Designing a minibinder against a probable Fe(2+)-trafficking protein

The surface this binder covers combines parts of two target helices with nearby loops, and it mixes aromatic and aliphatic side chains with charges of both signs. The target is a probable Fe(2+)-trafficking protein from Myxococcota, possibly just one domain of it, and the binder is an 82-residue helical miniprotein. All structures and binding effects here are computed, and none is measured.

Target sequence: MSERLVKCIKLGREAPGMDRPPFKGELGQRLYDNVSKEAWRQWLEHSKMLINEYRLDMTHPAHQKTWFAECEKYFFGEGSEVPKEFKPVGEGGEDQK

Starting binder: GYFAIFELFSPSILRIVRRVIRILKSGRFDESARNEAVSLMRELRRIAKRSGDDEDEAEQAELAYIFFYRTVRKNFGVNLDQ

Co-folded model of the target and the binder:
Amino acid sequence: MSERLVKCIKLGREAPGMDRPPFKGELGQRLYDNVSKEAWRQWLEHSKMLINEYRLDMTHPAHQKTWFAECEKYFFGEGSEVPKEFKPVGEGGEDQK
Amino acid sequence: GYFAIFELFSPSILRIVRRVIRILKSGRFDESARNEAVSLMRELRRIAKRSGDDEDEAEQAELAYIFFYRTVRKNFGVNLDQ
Repeated sequence: MSERLVKCIKLGREAPGMDRPPFKGELGQRLYDNVSKEAWRQWLEHSKMLINEYRLDMTHPAHQKTWFAECEKYFFGEGSEVPKEFKPVGEGGEDQK
Repeated sequence: GYFAIFELFSPSILRIVRRVIRILKSGRFDESARNEAVSLMRELRRIAKRSGDDEDEAEQAELAYIFFYRTVRKNFGVNLDQ
């Protein structure tokens, strides 16, 4: 088998998935399961605008967190109501509401 | 320390990113630090513009460039544009 397909939540169709989660943790796994390579690239382009508009300095952990939060919102925002205080192992079952 | 964004990058890109962050957080703004930061940013841009087998590496390099472009320009007063 040459290529894994995912039901891409952003494109609304099956498309080639990413080769690996873009980062560790619950959000990274959720992206891997639900987001195509194409949609991930669209997010990266969108995030250039966010970095410029919000004047993010990615050497600061708080600004990095903003980038990751905007990533989650971009793909899953309508269902994300879990507070940012988190679950240590990424088990914040908020996306089922 | 560890930065959450490090996981976005392959080992080759991450080596550059770590160097850029180290410079930016060092408090040194002399000519040597400036020249190294500019060189690293230009390397990221060169990788980002290459086409070929490793599209993921080019994409990661472009992301790293965008992540640090503003801060390098701000801290060193340099022009990174072509």

At the start, the binder's first helix lies against target F23, Q64, W67 and F68, and its second touches target T59. Its fourth runs past target R41, L44, K48 and I51 to the loop spanning R55 to T59. Each variant is built on and compared with the current lead, initially this starting binder. Changes always refer to binder residues.

I5Y/R70Y is predicted to be strongly unfavorable for binding. Binder Y5 keeps the contact with target F68 but loses Q64, while Y70 trades a like-charge approach to target R55 for contact with I51. Binder A4, E7 and L8 each lose an aromatic partner, so the first helix may be poorly seated.

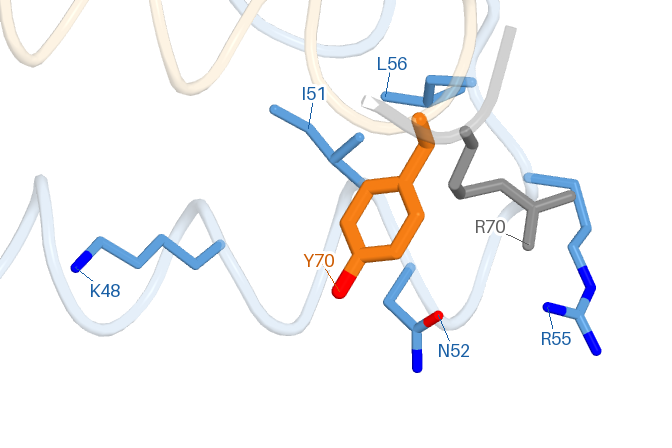
R70Y is shown near target I51, N52 and R55, with the old side chain in gray, the new one in orange and target residues in blue. Throughout, dashed lines are the polar contacts of just the one model drawn; a bond that most other predictions lack is treated as absent in the text.

The next variant, A4P/I5Q/E62D, is modelled as heavily destabilizing for binding. Proline has no amide hydrogen to donate, which may explain why binder position 4 loses its backbone hydrogen bond to target Q64. Binder Q5 also loses Q64, and the shorter D62 gives up the salt bridge to target K48 while staying close to the like-charged E45.

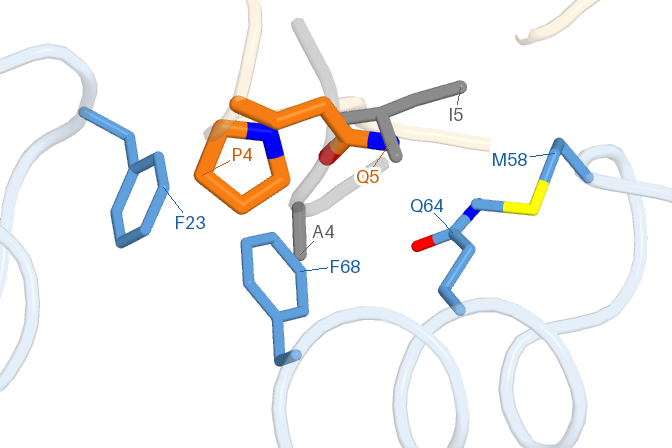
I5Q and A4P are shown with target F23, M58, Q64 and F68.

With F3I/E7F, the predicted outcome is a decline. Binder F3 rests against target T59 and Q64, whereas I3 only grazes Q64. Binder F7 still meets target F23, but its ring cannot make the glutamate's hydrogen bond to the backbone of target K24. Either loss could matter.

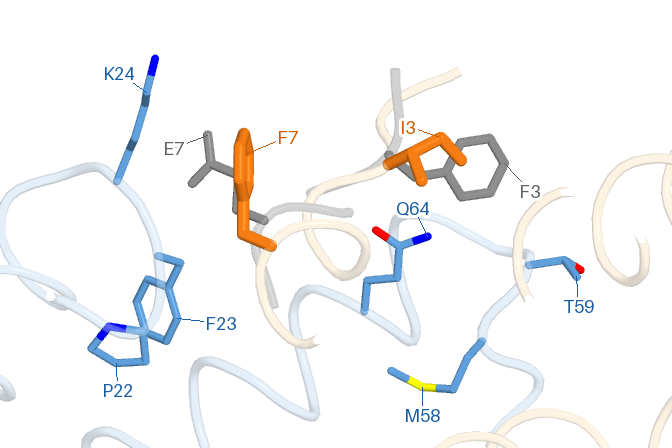
E7F and F3I are shown with target F23, K24, T59 and Q64.

The affinity of E7R/E59D/R70K is expected to be lower than the current lead's. Binder R7 preserves the hydrogen bond to the target K24 backbone, and D59 keeps the salt bridge to target R41, though it leaves L44. Binder K70 only brushes target N52, where arginine lay against both N52 and R55. That may be the cost, but new contacts form elsewhere and the cause is unclear.

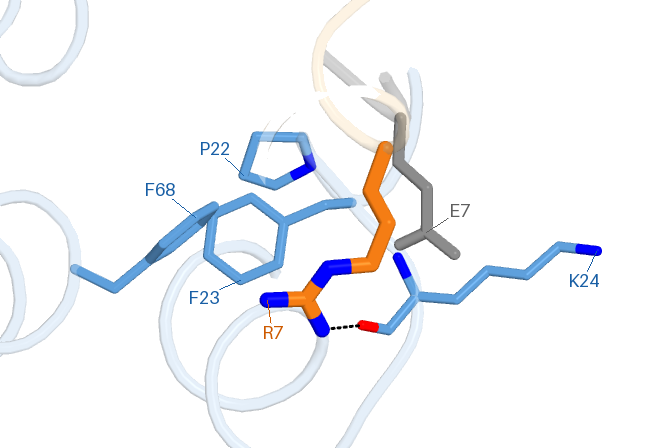
E7R is shown with target P22, F23, K24 and F68.

L8K/F67W/F68N comes out as very unfavorable in the prediction. Binder K8 leaves target F23 and W67 for K24, and binder N68 lets go of target M58 and T59. The tryptophan at binder 67 finds new neighbors but loses target I51. Swapping two hydrophobic side chains for polar ones probably sacrifices much of the buried nonpolar surface.

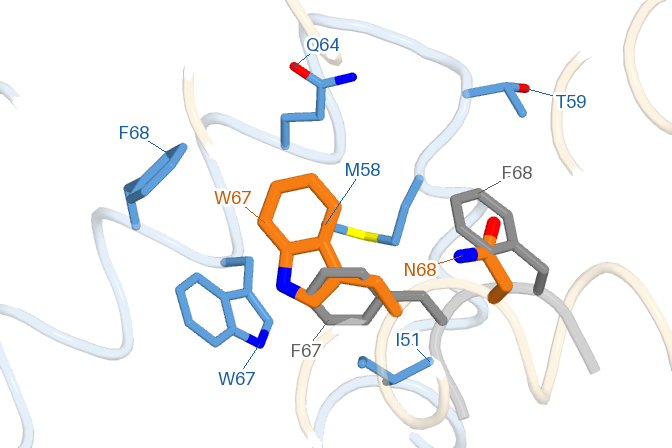
F67W and F68N are shown with target I51, M58, T59, Q64, W67 and F68.

For L24Y/L63H, the computed verdict is a large destabilization of the complex. Locally it looks fine: binder Y24 adds a hydrogen bond to target D57, and H63 touches target W67 as well as L44. However, the binder shifts on the target, with binder I5 losing Q64 and binder L8 losing W67. The new rings may not fit the original arrangement.

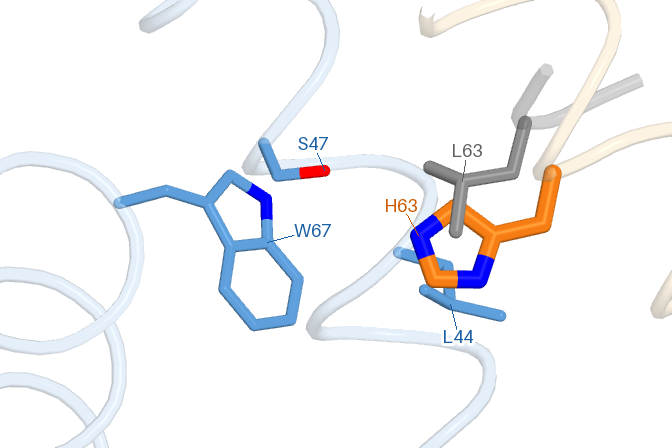
L63H is shown with target L44, S47 and W67.

Making F67V/T71N brings a steep predicted decline. Binder F67 spans target I51, M58 and W67, but valine reaches only M58, and binder L8 loses target W67 too. Since binder N71 retains the hydrogen bond to target D57, an underfilled hydrophobic patch is the likelier explanation.

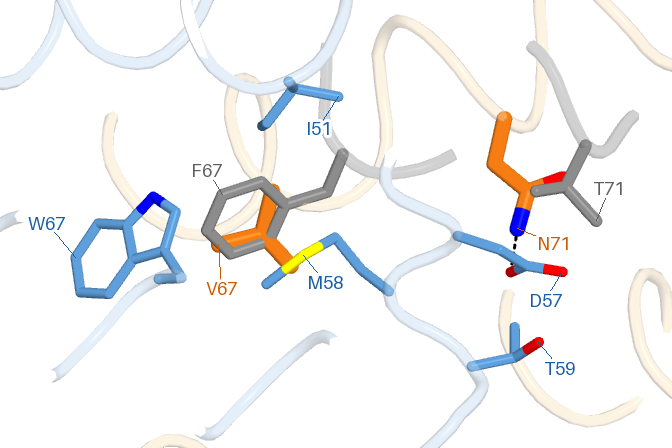
F67V and T71N are shown with target I51, D57, M58, T59 and W67.

E59D/T71L/K74E has a higher predicted affinity than the current lead. Binder E74 forms a salt bridge with target R55, where lysine had no lasting contact. Binder D59 holds on to target R41, and L71 lies against target D57 without the old hydrogen bond. Elsewhere, binder L8 gains target F68 and binder E55 pairs with target K37, while binder E7 loses contacts. Better charge matching is a plausible reason, but no single change can be credited, and E59D also appears in an earlier losing variant. All three changes are carried forward.

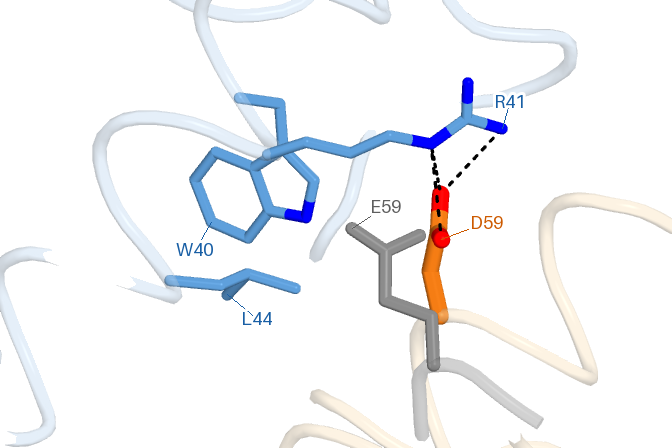
E59D is shown with target W40, R41 and L44.

D56N/F67Y/F68Y is predicted to be unfavorable. Both tyrosines keep their hydrophobic partners and add hydrogen bonds, binder Y67 to target S47 and W67, and binder Y68 to the target M58 backbone. But binder N56 drops away from target D19 and R20, losing the salt bridge to R20, and binder E55 loses target K37. The new bonds may not repay those losses and the cost of burying hydroxyl groups.

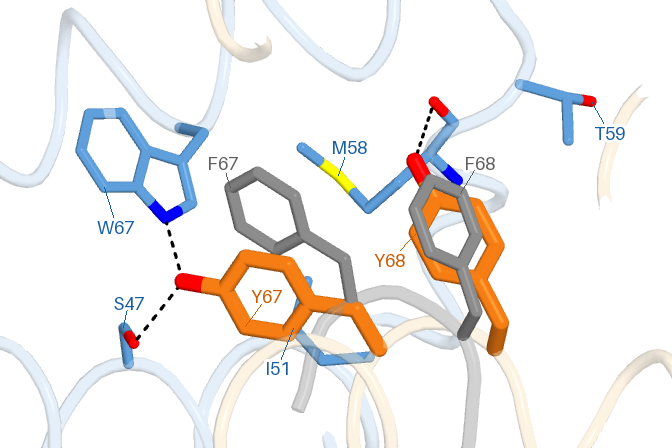
F67Y and F68Y are shown with target S47, I51, M58, T59 and W67.

The F3H/E62R variant is modelled as stabilizing for binding. Binder H3 gives up target T59 but hydrogen-bonds to Q64, which a phenylalanine side chain cannot do. At binder 62, reversing the charge turns a likely repulsion from target E45 into a salt bridge. Both are reasonable sources of the gain, which comes even though binder E74 loses its bridge to target R55. This variant becomes the current lead.

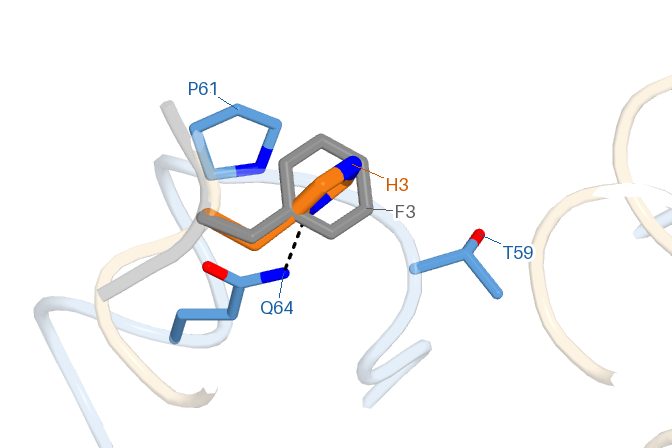
F3H is shown with target T59, P61 and Q64.

After L8I/F68L, the computed outcome is a sharp decline. Binder I8 keeps target F23 and W67 but misses target F68, and binder L68 no longer holds target M58 or T59. Binder H3 and A4 also lose their hydrogen bonds to target Q64. Both replacements are hydrophobic, so shape and reach seem to matter as well.

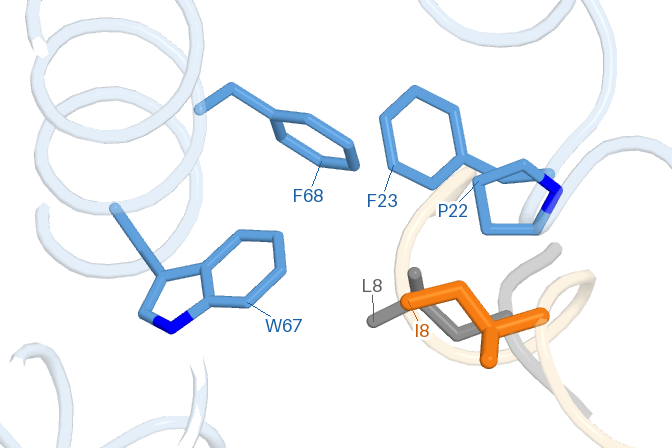
L8I is shown with target P22, F23, W67 and F68.

L8V/K25E/R62Y is expected to bind far more weakly than the current lead. Of the aromatic target residues around binder L8, the smaller valine retains only F23. Binder E25 loses target T59, and Y62 replaces the salt bridge to target E45 with a hydrogen bond while also touching L44. Each change gives something up, so the blame cannot be placed on one.

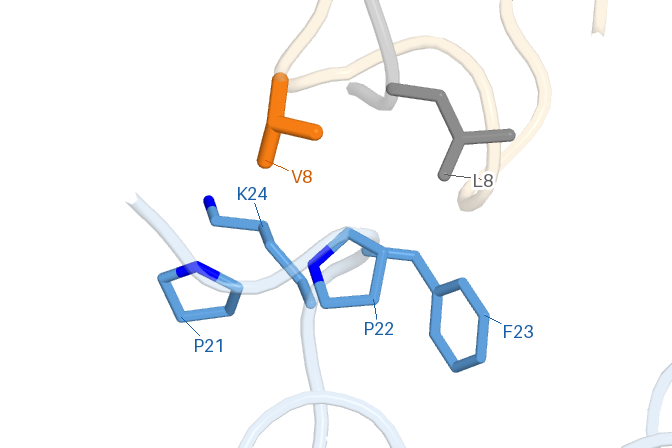
L8V is shown with target P21, P22, F23 and K24, with the old binder laid onto the new pose.

A4L/K25Q has essentially no predicted effect. Binder L4 keeps the backbone hydrogen bond to target Q64 and the contact with target F68, and also reaches K65. Binder Q25 sits against target T59 as lysine does. Both positions apparently have some latitude when these contacts survive. The current lead stays.

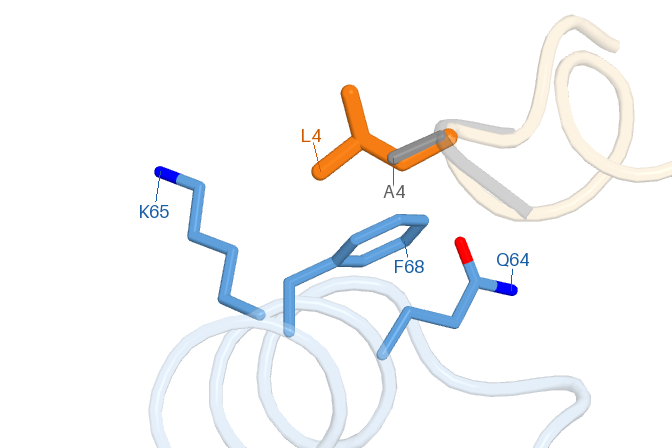
A4L is shown with target Q64, K65 and F68.

For H3N/E55Y, the modelled verdict is neutral. Binder N3 hydrogen-bonds to target Q64 just as histidine does. Binder Y55 loses the salt bridges to target K37 and R41, while binder E74 regains target R55. Either the lost bridges are worth little or the regained one compensates. Neither change is kept.

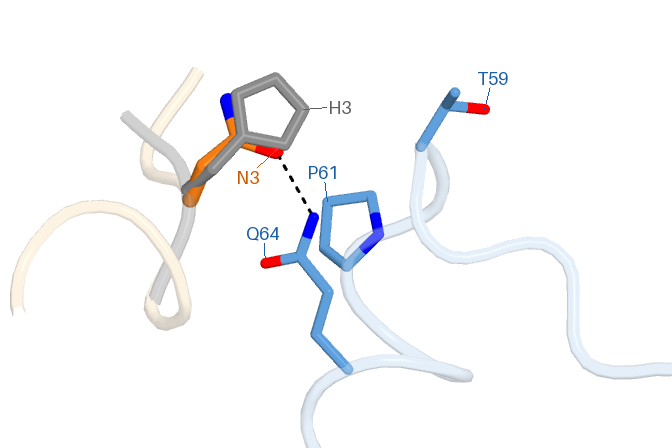
H3N is shown with target T59, P61 and Q64.

Introducing L24E/I66M leads to a large predicted decline. Binder E24 still touches target T59, but it brings a charge to a formerly nonpolar contact, which may be costly. Binder M66 keeps target K48 and loses L44, and binder D56 slips off target D19. These modest differences do not fully explain the size of the drop.

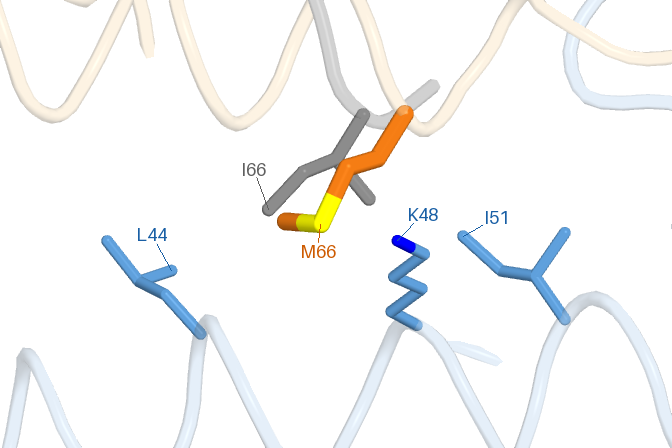
I66M is shown with target L44, K48 and I51.

The computed affinity of I5M/E55K is much lower than the current lead's. Binder M5 reaches target M58, W67 and F68 in addition to Q64, but binder A4 loses its hydrogen bond to Q64 and binder L8 loses W67. Binder K55 forfeits the bridges to target K37 and R41. Losing those is tolerated in the E55Y variant, so a displaced first helix or repulsion of the new lysine seems more likely responsible.

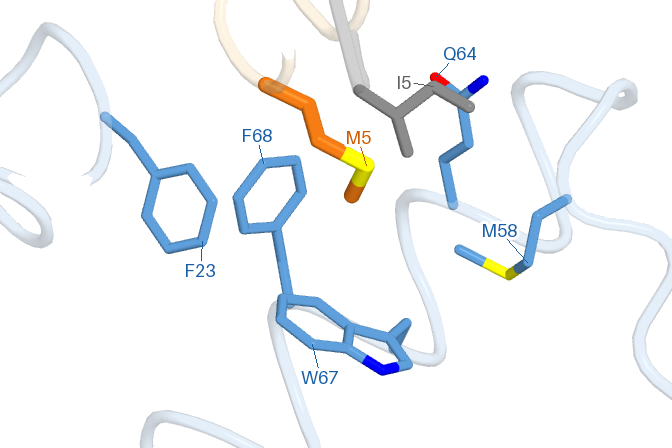
I5M is shown with target F23, M58, Q64, W67 and F68.

H3Y/A4L/S32K makes no appreciable difference in the prediction. Binder Y3 touches target Q64 without a hydrogen bond, L4 again adds target K65, and position 32 stays clear of the target. Unless another change compensates, the hydrogen bond from binder 3 is dispensable, which hints that E62R supplies more of the earlier gain. The current lead is retained.

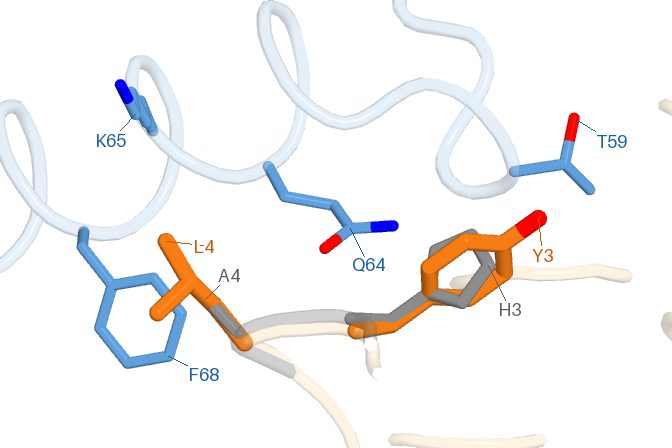
A4L and H3Y are shown with target T59, Q64, K65 and F68.

L8F/I66L is modelled as strongly destabilizing for binding. Binder F8 keeps target W67 but trades target F23 and F68 for P22, and binder A4 loses its hydrogen bond to target Q64. Binder L66, like methionine before it, keeps target K48 but misses L44. The ring may be too bulky for position 8, and isoleucine's branching may suit position 66 better.

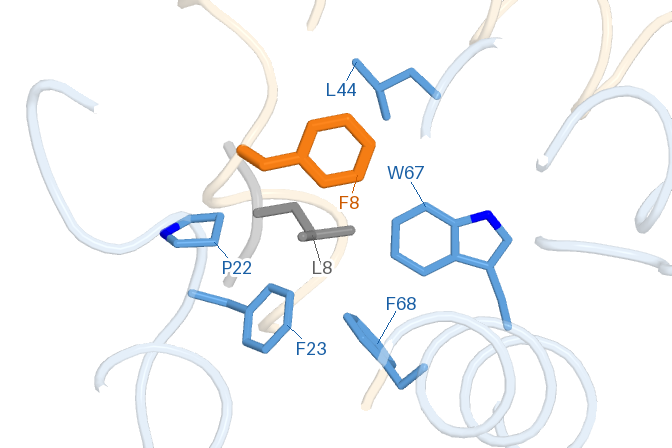
L8F is shown with target P22, F23, L44, W67 and F68.

The best design overall is the starting binder with F3H/E59D/E62R/T71L/K74E. Its predicted binding is far better than the start's, and its interface is modelled with confidence.

Final binder: GYHAIFELFSPSILRIVRRVIRILKSGRFDESARNEAVSLMRELRRIAKRSGDDEDEADQARLAYIFFYRLVRENFGVNLDQ

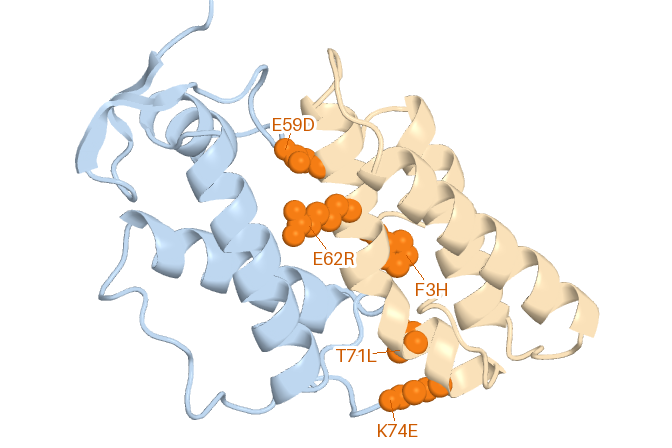
The whole final complex is shown with the target in pale blue, the binder in pale orange and the side chains that differ from the start as orange spheres.

So what does this target want? The predictions favor a closely fitted hydrophobic center: binder L8 against target F23, W67 and F68, binder F67 across target I51, M58 and W67, and binder F68 on target M58 and T59. Around these, they favor keeping binder I5 by target Q64, L24 by target T59, and L63 and I66 on target L44. Every variant altering one of these positions fares worse, although each carries other changes too.

At the edges, the predictions favor complementary charge, with binder R62 facing target E45 and binder D59 facing target R41. The best design also has D56 beside the target D19 and R20 backbone, R70 and L71 along the loop from target R55 to D57, and E74, whose bridge to R55 comes and goes. Binder 3 accepts histidine, asparagine or tyrosine next to target Q64, and binder 4 accepts alanine or leucine, both preserving the backbone bond to Q64.

The things to avoid, on these predictions, are proline at binder 4, an acid facing target E45, probably lysine at binder 55, and polar or reshaped side chains in the hydrophobic center. An extra local contact is seldom a bargain if it unseats the first helix from target Q64 and W67.